The target is an RNA methyltransferase from Bacteroidota, or possibly one domain of it: MAFDSYQLERITQVLKARKVPFLAKSMMGGQVVIVDDKMLLGLDQDKNTKENRLMARIGEEAFSEAIKKPGCRLMDFTGRPMKGFVYVYPEGFDLDTDLEHWIDLALAFNPKAKKSKK

The starting design is a 70-residue minibinder: SRPERIVRRFRRFLAGQRYEGVTFGEMYRRFFREIGLTEDDFDDDELSELFGLALDAFFAWVDRQRALAQ

Backbone model:
Amino acid sequence: MAFDSYQLERITQVLKARKVPFLAKSMMGGQVVIVDDKMLLGLDQDKNTKENRLMARIGEEAFSEAIKKPGCRLMDFTGRPMKGFVYVYPEGFDLDTDLEHWIDLALAFNPKAKKSKK
Amino acid sequence: SRPERIVRRFRRFLAGQRYEGVTFGEMYRRFFREIGLTEDDFDDDELSELFGLALDAFFAWVDRQRALAQ
Repeated sequence: MAFDSYQLERITQVLKARKVPFLAKSMMGGQVVIVDDKMLLGLDQDKNTKENRLMARIGEEAFSEAIKKPGCRLMDFTGRPMKGFVYVYPEGFDLDTDLEHWIDLALAFNPKAKKSKK
Repeated sequence: SRPERIVRRFRRFLAGQRYEGVTFGEMYRRFFREIGLTEDDFDDDELSELFGLALDAFFAWVDRQRALAQ
């Protein structure tokens, strides 16, 4: 299993409380949470350390301050850091208020993200 | 925009692929090889936009593939 279902439940409960329509789908060996046809968050495990981690799409505006937070790391999925995307490790989301912070940042950016056209 | 044009090419590329549980990372690398470009051909802003668009296009494609398999 490439994700912790408890962590997914934590995420979905926040989204429900915010009254945000979403989809959660098994993809890329973990879970992807989709809002407005765009990825909001990813949830998987680091292949090396086996730690649960989030991939959060927060946009460039929030990026420079976010990267300074505990547990937050550059998202370098392809080998080069992607501005506006971060990985968040358990130190950064184990507390409910910290998790809500990441979800709220991702939600703030989501309407600004460009949609993929068919 | 250039990222949007490249994503249209990516969607066409995906349409010609078989879904066999391949990861986004592998498809993304295959596509760059197909078009003869590397990440160095893009500035940071372009690359970030392209990555986000490509990621969302890949998820949509996987959904379509799973629906067709059912």

The target site is rich in methionine. Binder helix 3 lays Phe51 against target Met75, Phe77, Met82 and Phe85, while its Leu55 and Phe59 cover target Met27, Met28 and Met39. Around these nonpolar patches, binder carboxylates pair with target Lys25, Arg57, Arg80 and Lys83. Helix 2 meets the target loop around Thr78, and helix 1 reaches the target's lysine-rich tail, Lys114 to Lys118. All structures and binding effects here are computed estimates that experiments would have to confirm.

The first edit is E4F in helix 1, where the glutamate only grazes target Lys114. The predicted change in binding is an increase, so this design becomes the parent sequence, the one that new edits are made on and compared with. Phe4 lies against target Lys114, Lys115 and Ser116. Lysine has a long hydrocarbon stem beneath its charge, which probably gives the ring a useful surface.

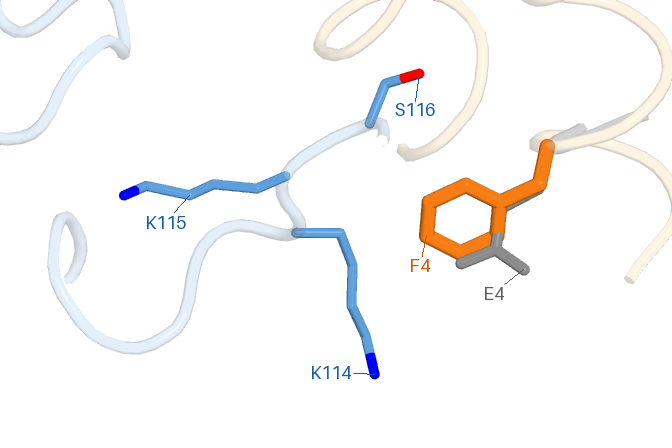
E4F is shown with the old side chain in gray, the new one in orange, and target Lys114, Lys115 and Ser116 in blue. Only one of the repeated predictions is pictured each time, with dashes for its possible hydrogen bonds; a bond that most other predictions lack is treated as absent in the text.

D40E lengthens a binder loop residue that hardly reaches target Arg80. With this edit, predicted binding comes out about equal to the parent sequence, and Asp40 stays. The glutamate is just as marginal a contact, so the extra carbon seems to buy nothing.

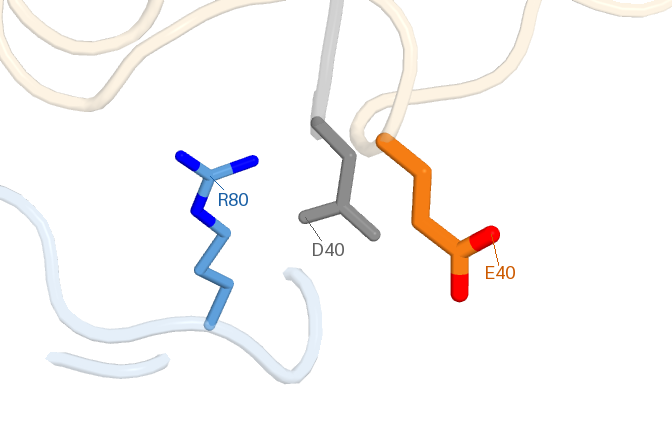
D40E is shown beside target Arg80.

D44A+D45V+L47F alters the start of helix 3. Asp44 forms salt bridges with target Arg80 and Lys83, Asp45 sits near target Glu60, and Leu47 rests on target Arg80 and Met82. The combination is predicted to weaken binding greatly and is dropped. Ala44 touches Lys83 but makes neither bridge, Val45 skims Glu60, and Phe47 keeps only Met82. The lost charge pairs are a likely cause, though the three edits cannot be separated.

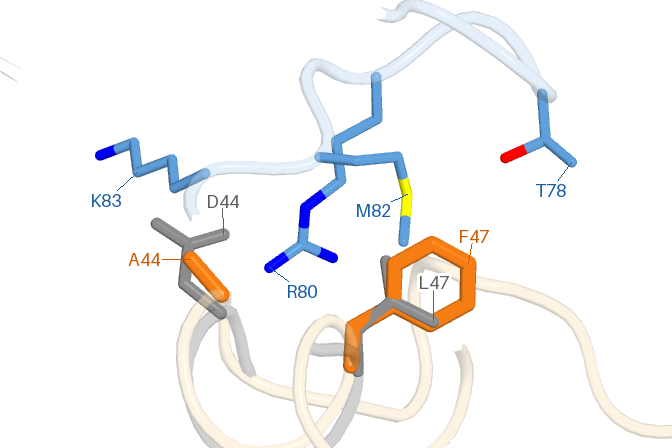
D44A and L47F are shown with target Thr78, Arg80, Met82 and Lys83.

D45P changes only the aspartate that sits near the like charge of target Glu60. The computed effect is a gain in binding, and the edit joins the parent sequence. Pro45 rests against Glu60, and binder Ser48 moves its hydrogen bond from the backbone of target Lys83 to that of Gly84. Relief of charge repulsion probably helps, and proline is usually comfortable in the first turn of a helix.

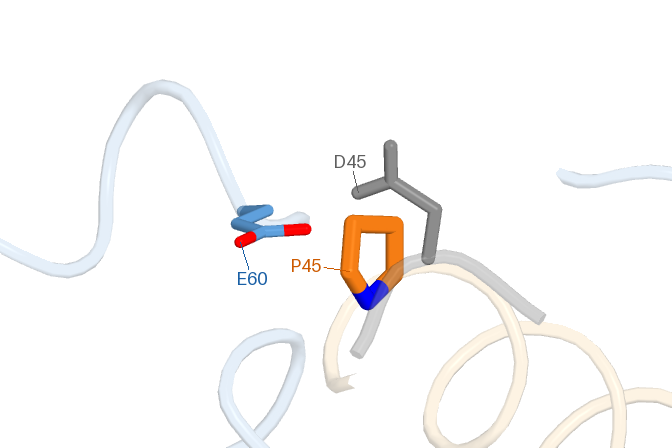
D45P is shown next to target Glu60.

F59N puts a small amide in helix 3, in place of a ring that covers target Met27, Met28, Val32 and Met39. Modelled binding comes out far weaker than for the parent sequence, which keeps Phe59. Asn59 reaches only Met27. A short polar side chain presumably leaves this greasy patch poorly covered.

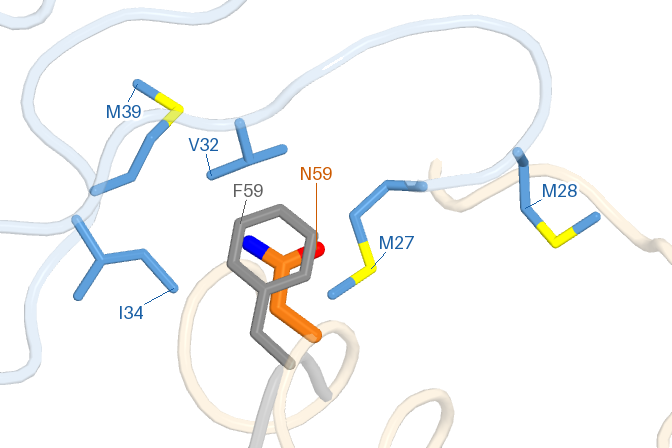
F59N is shown among target Met27, Met28, Val32, Ile34 and Met39.

Y28R replaces the helix 2 tyrosine that leans on target Thr78. It is predicted to weaken binding sharply and is set aside. Arg28 contacts target Phe77 instead, the binder shifts on the target, and binder Glu39 loses its hydrogen bond to Thr78. The tyrosine may help seat the binder against this loop.

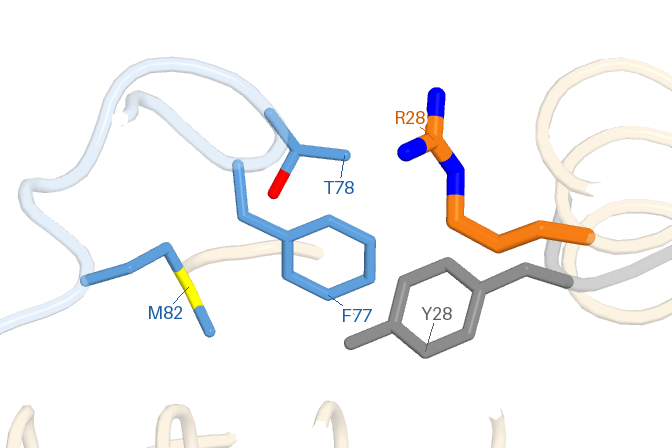
Y28R is shown with target Phe77, Thr78 and Met82.

F4W+F59E+R66L edits the ring on the target's tail, the ring on the methionine patch, and an arginine that hydrogen bonds to the backbone of target Ser26. The predicted change is a large decrease in binding, and the parent sequence stands. No reliable bound arrangement emerges, so there are no new contacts to read. A charge on the nonpolar patch is a reasonable suspect given F59N, but the other edits may contribute.

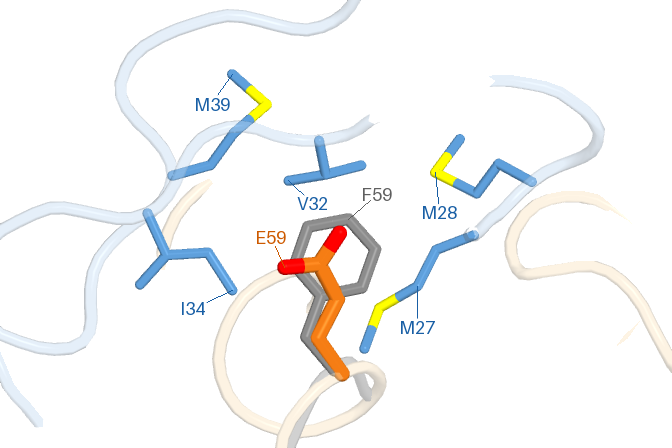
F59E, laid onto the earlier design's pose, is shown with target Met27, Met28, Val32, Ile34 and Met39.

V7Y enlarges a helix 1 residue that just brushes target Ser116. Here predicted binding comes out weaker than for the parent sequence, so Val7 stays. Tyr7 does settle against Ser116, but binder Phe4 loses its contact with that serine and binder Arg11 loses its hydrogen bond to it. The new ring appears to displace its neighbors.

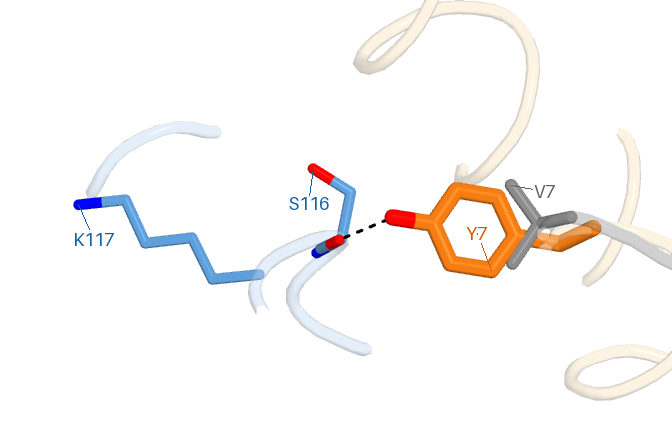
V7Y is shown beside target Ser116 and Lys117.

F59I swaps the ring over target Met27, Met28, Val32 and Met39 for a branched aliphatic side chain. The calculation predicts stronger binding, and the edit is carried forward. Ile59 touches just Met27 and Met39 in this model, so the contacts alone do not explain the gain. It may fit the flexible methionines more comfortably while, unlike asparagine, keeping the position nonpolar.

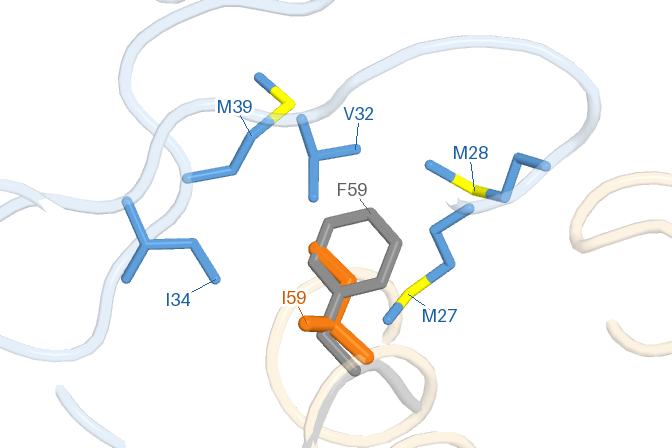
F59I is shown among target Met27, Met28, Val32, Ile34 and Met39.

S48E+D56P+F58Y falls entirely in helix 3. Ser48 hydrogen bonds to the backbone of target Gly84, and Phe58 lies on target Met28. Asp56 touches target Lys38, bonds to the backbone of Met39 and pairs with Arg57. The computed change is a steep fall in binding, and none of the edits is kept. Glu48 retains backbone bonding but approaches the negative charge of target Glu60, Pro56 loses the aspartate's polar contacts, and Tyr58 moves to target Met27. Repulsion, the lost bridge and a proline in mid-helix could all play a part.

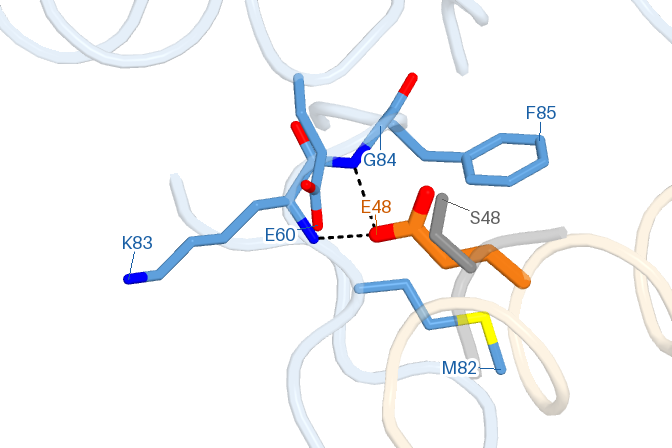
S48E is shown with target Glu60, Met82, Lys83, Gly84 and Phe85.

F24K replaces a helix 2 ring that sits on target Met28. With lysine there, modelled binding comes out much weaker than for the parent sequence, and Phe24 is retained. Lys24 still reaches Met28, but binder Tyr28 slips from target Thr78 to Phe77, and binder Asp44 loses its bridge to target Lys83. A charge beside this nonpolar surface probably unsettles the wider interface.

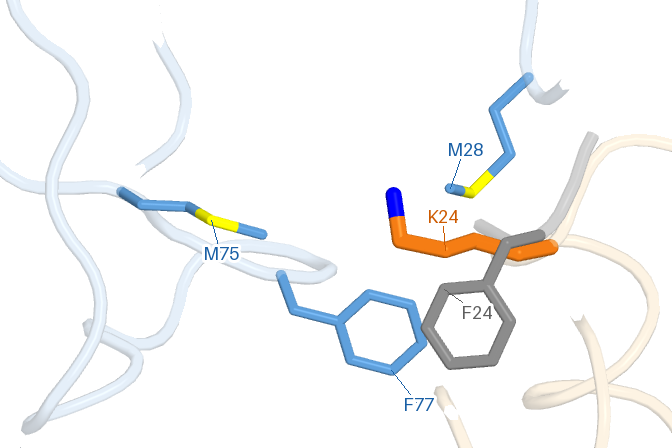
F24K is shown with target Met28, Met75 and Phe77.

F58Y now comes alone, adding a hydroxyl to the ring on target Met28. It is predicted to leave binding essentially unchanged, and the parent sequence keeps Phe58. Tyr58 makes the same contact, which suggests that the loss with S48E+D56P+F58Y owes more to the other two edits.

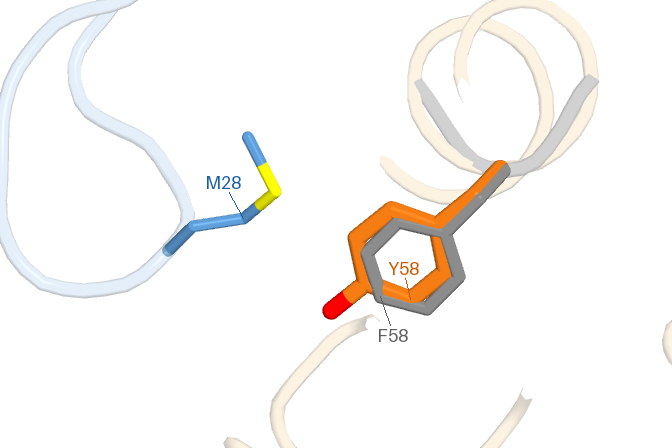
F58Y is shown against target Met28.

P45I+E49W+R66T spans helix 3. In the current parent sequence, Pro45 lightly touches target Glu60, Glu49 lies along target Lys114, and Arg66 bonds to the backbone of target Ser26. The predicted effect is a large loss of binding, and the design is dropped. Ile45 and Trp49 find no new partners, while Thr66 makes no lasting contact. The missing hydrogen bond, or the removal of an acid beside the basic tail, may matter, but no edit is isolated.

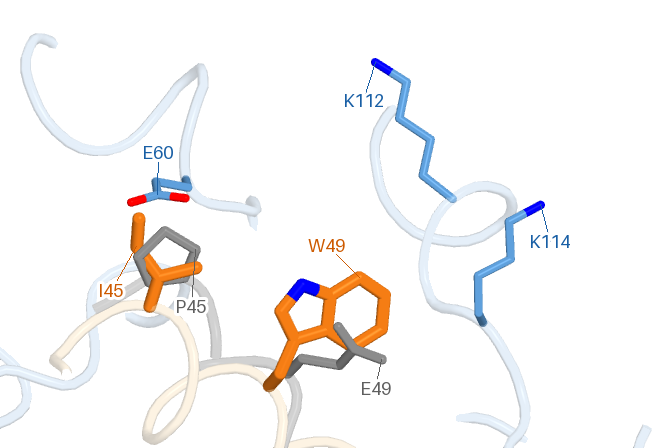
E49W and P45I are shown with target Glu60, Lys112 and Lys114.

D63Q neutralizes a helix 3 aspartate that forms a salt bridge with target Lys25. Computed binding comes out about level with the parent sequence, so Asp63 stays. Gln63 only skims target Lys25, Met27 and Ile34. The bridge apparently adds little, as is common for charge pairs at the edge of an interface, where water competes for both partners.

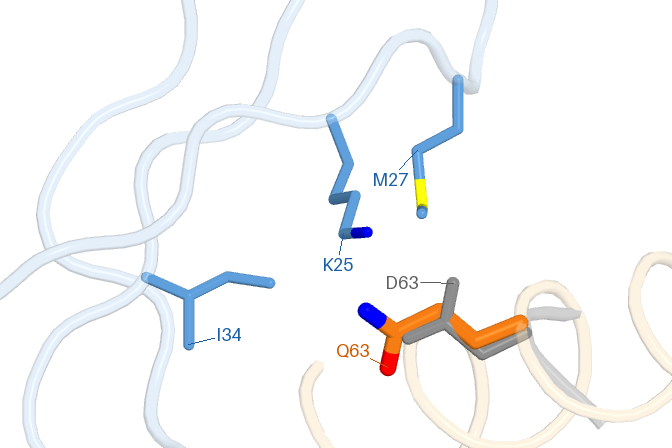
D63Q is shown near target Lys25, Met27 and Ile34.

I59Y puts a hydroxyl-bearing ring where isoleucine contacts target Met27 and Met39. It is predicted to weaken binding and is not adopted. Tyr59 adds target Val32 to those contacts, but binder Phe24 and Leu55 both come off target Met28. As with phenylalanine, a ring may be bulkier than this spot prefers.

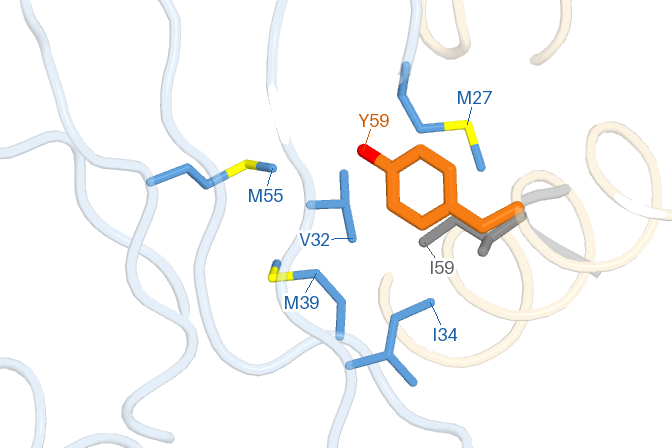
I59Y is shown among target Met27, Val32, Ile34, Met39 and Met55.

D44F exchanges the aspartate that bridges target Arg80 and Lys83 for an aromatic ring. The modelled change is a large decrease in binding, and Asp44 remains. Phe44 lies against both residues without pairing with either charge, and binder Glu39 loses packing against target Thr78 and Arg80. A new bridge from binder Asp40 to Arg80 evidently does not compensate. Like the design containing D44A, this points to a need for negative charge here.

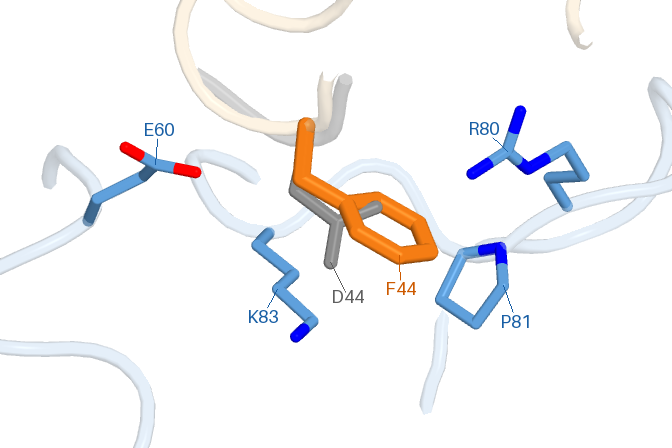
D44F is shown with target Glu60, Arg80, Pro81 and Lys83.

R29N+F32L+A54M combines two edits in helix 2 with one in helix 3. Arg29 hydrogen bonds to the backbone of target Phe77, while Phe32 and Ala54 have no consistent contact with the target. Predicted binding comes out stronger than for the parent sequence, and all three edits are carried forward. Asn29 merely grazes target Thr78, and Leu32 and Met54 stay off the interface, so the contacts do not account for the gain. Altered packing between the binder's own helices is one possibility.

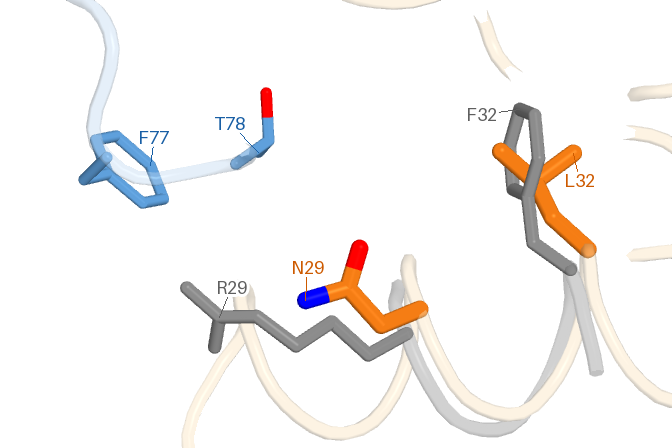
R29N and F32L are shown with target Phe77 and Thr78.

E39M+L53E+F58L changes a loop glutamate that hydrogen bonds to target Thr78 and Arg80, a helix 3 leucine on target Lys114, Lys115 and Ser116, and the ring on target Met28. The set is predicted to weaken binding greatly and is discarded. Met39 keeps its packing and the bond made by its backbone but loses the side-chain hydrogen bonds. Glu53 holds only Lys114, and Leu58 scarcely reaches Met28. Contact thins in three places, and any of them could contribute.

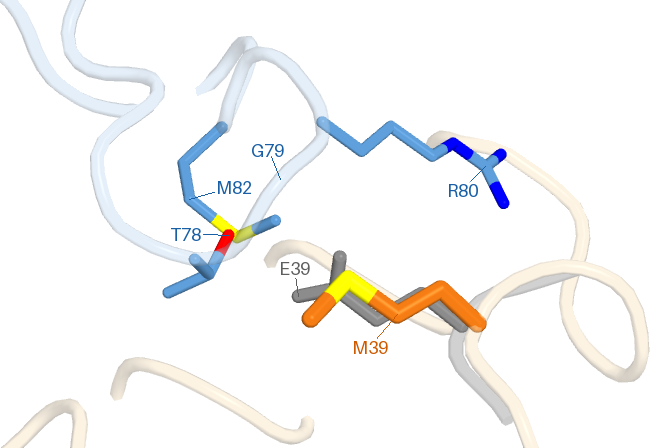
E39M is shown with target Thr78, Gly79, Arg80 and Met82.

The best design overall carries E4F+R29N+F32L+D45P+A54M+F59I. It is predicted to bind far better than the starting design, and its interface is modelled with confidence.

Its sequence is: SRPFRIVRRFRRFLAGQRYEGVTFGEMYNRFLREIGLTEDDFDDPELSELFGLMLDAFIAWVDRQRALAQ

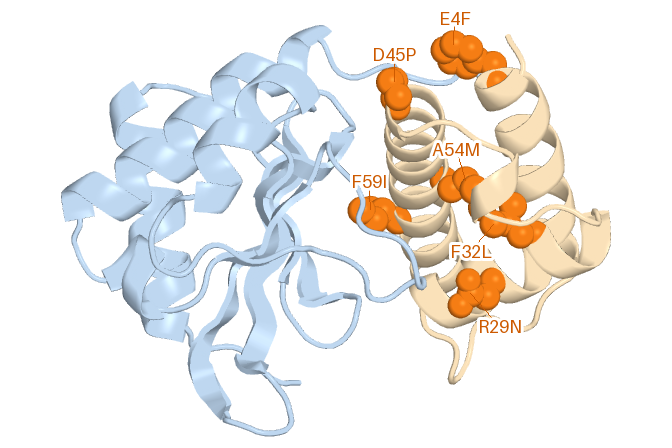
The whole final complex is shown with the target in pale blue, the binder in pale orange, and the side chains that differ from the start as orange spheres.

The predictions favor a binder that covers the target's methionines with nonpolar side chains. Binder Leu47, Phe51, Leu55, Phe58 and Ile59 form that face, although Phe51 and Leu55 are never edited and their role is inferred from contacts. Isoleucine does best of the residues tried at position 59, and position 58 accepts phenylalanine or tyrosine. The models also favor keeping the rings at binder positions 24 and 28, and meeting the target's lysine tail with the nonpolar surfaces of Phe4 and probably Leu53.

Among the polar contacts, the clearest predicted preference is for binder Asp44 between target Arg80 and Lys83. Binder Glu39, Ser48, Asp56 and Arg66 look worth keeping too, though that evidence comes only from combined edits, while the charge on Asp63 appears dispensable. At binder position 45, next to target Glu60, proline is favored over aspartate. The predictions argue against a small polar residue or tyrosine at position 59, positive charges in place of the helix 2 rings, and a bulky residue at position 7 that gains its contact at its neighbors' expense.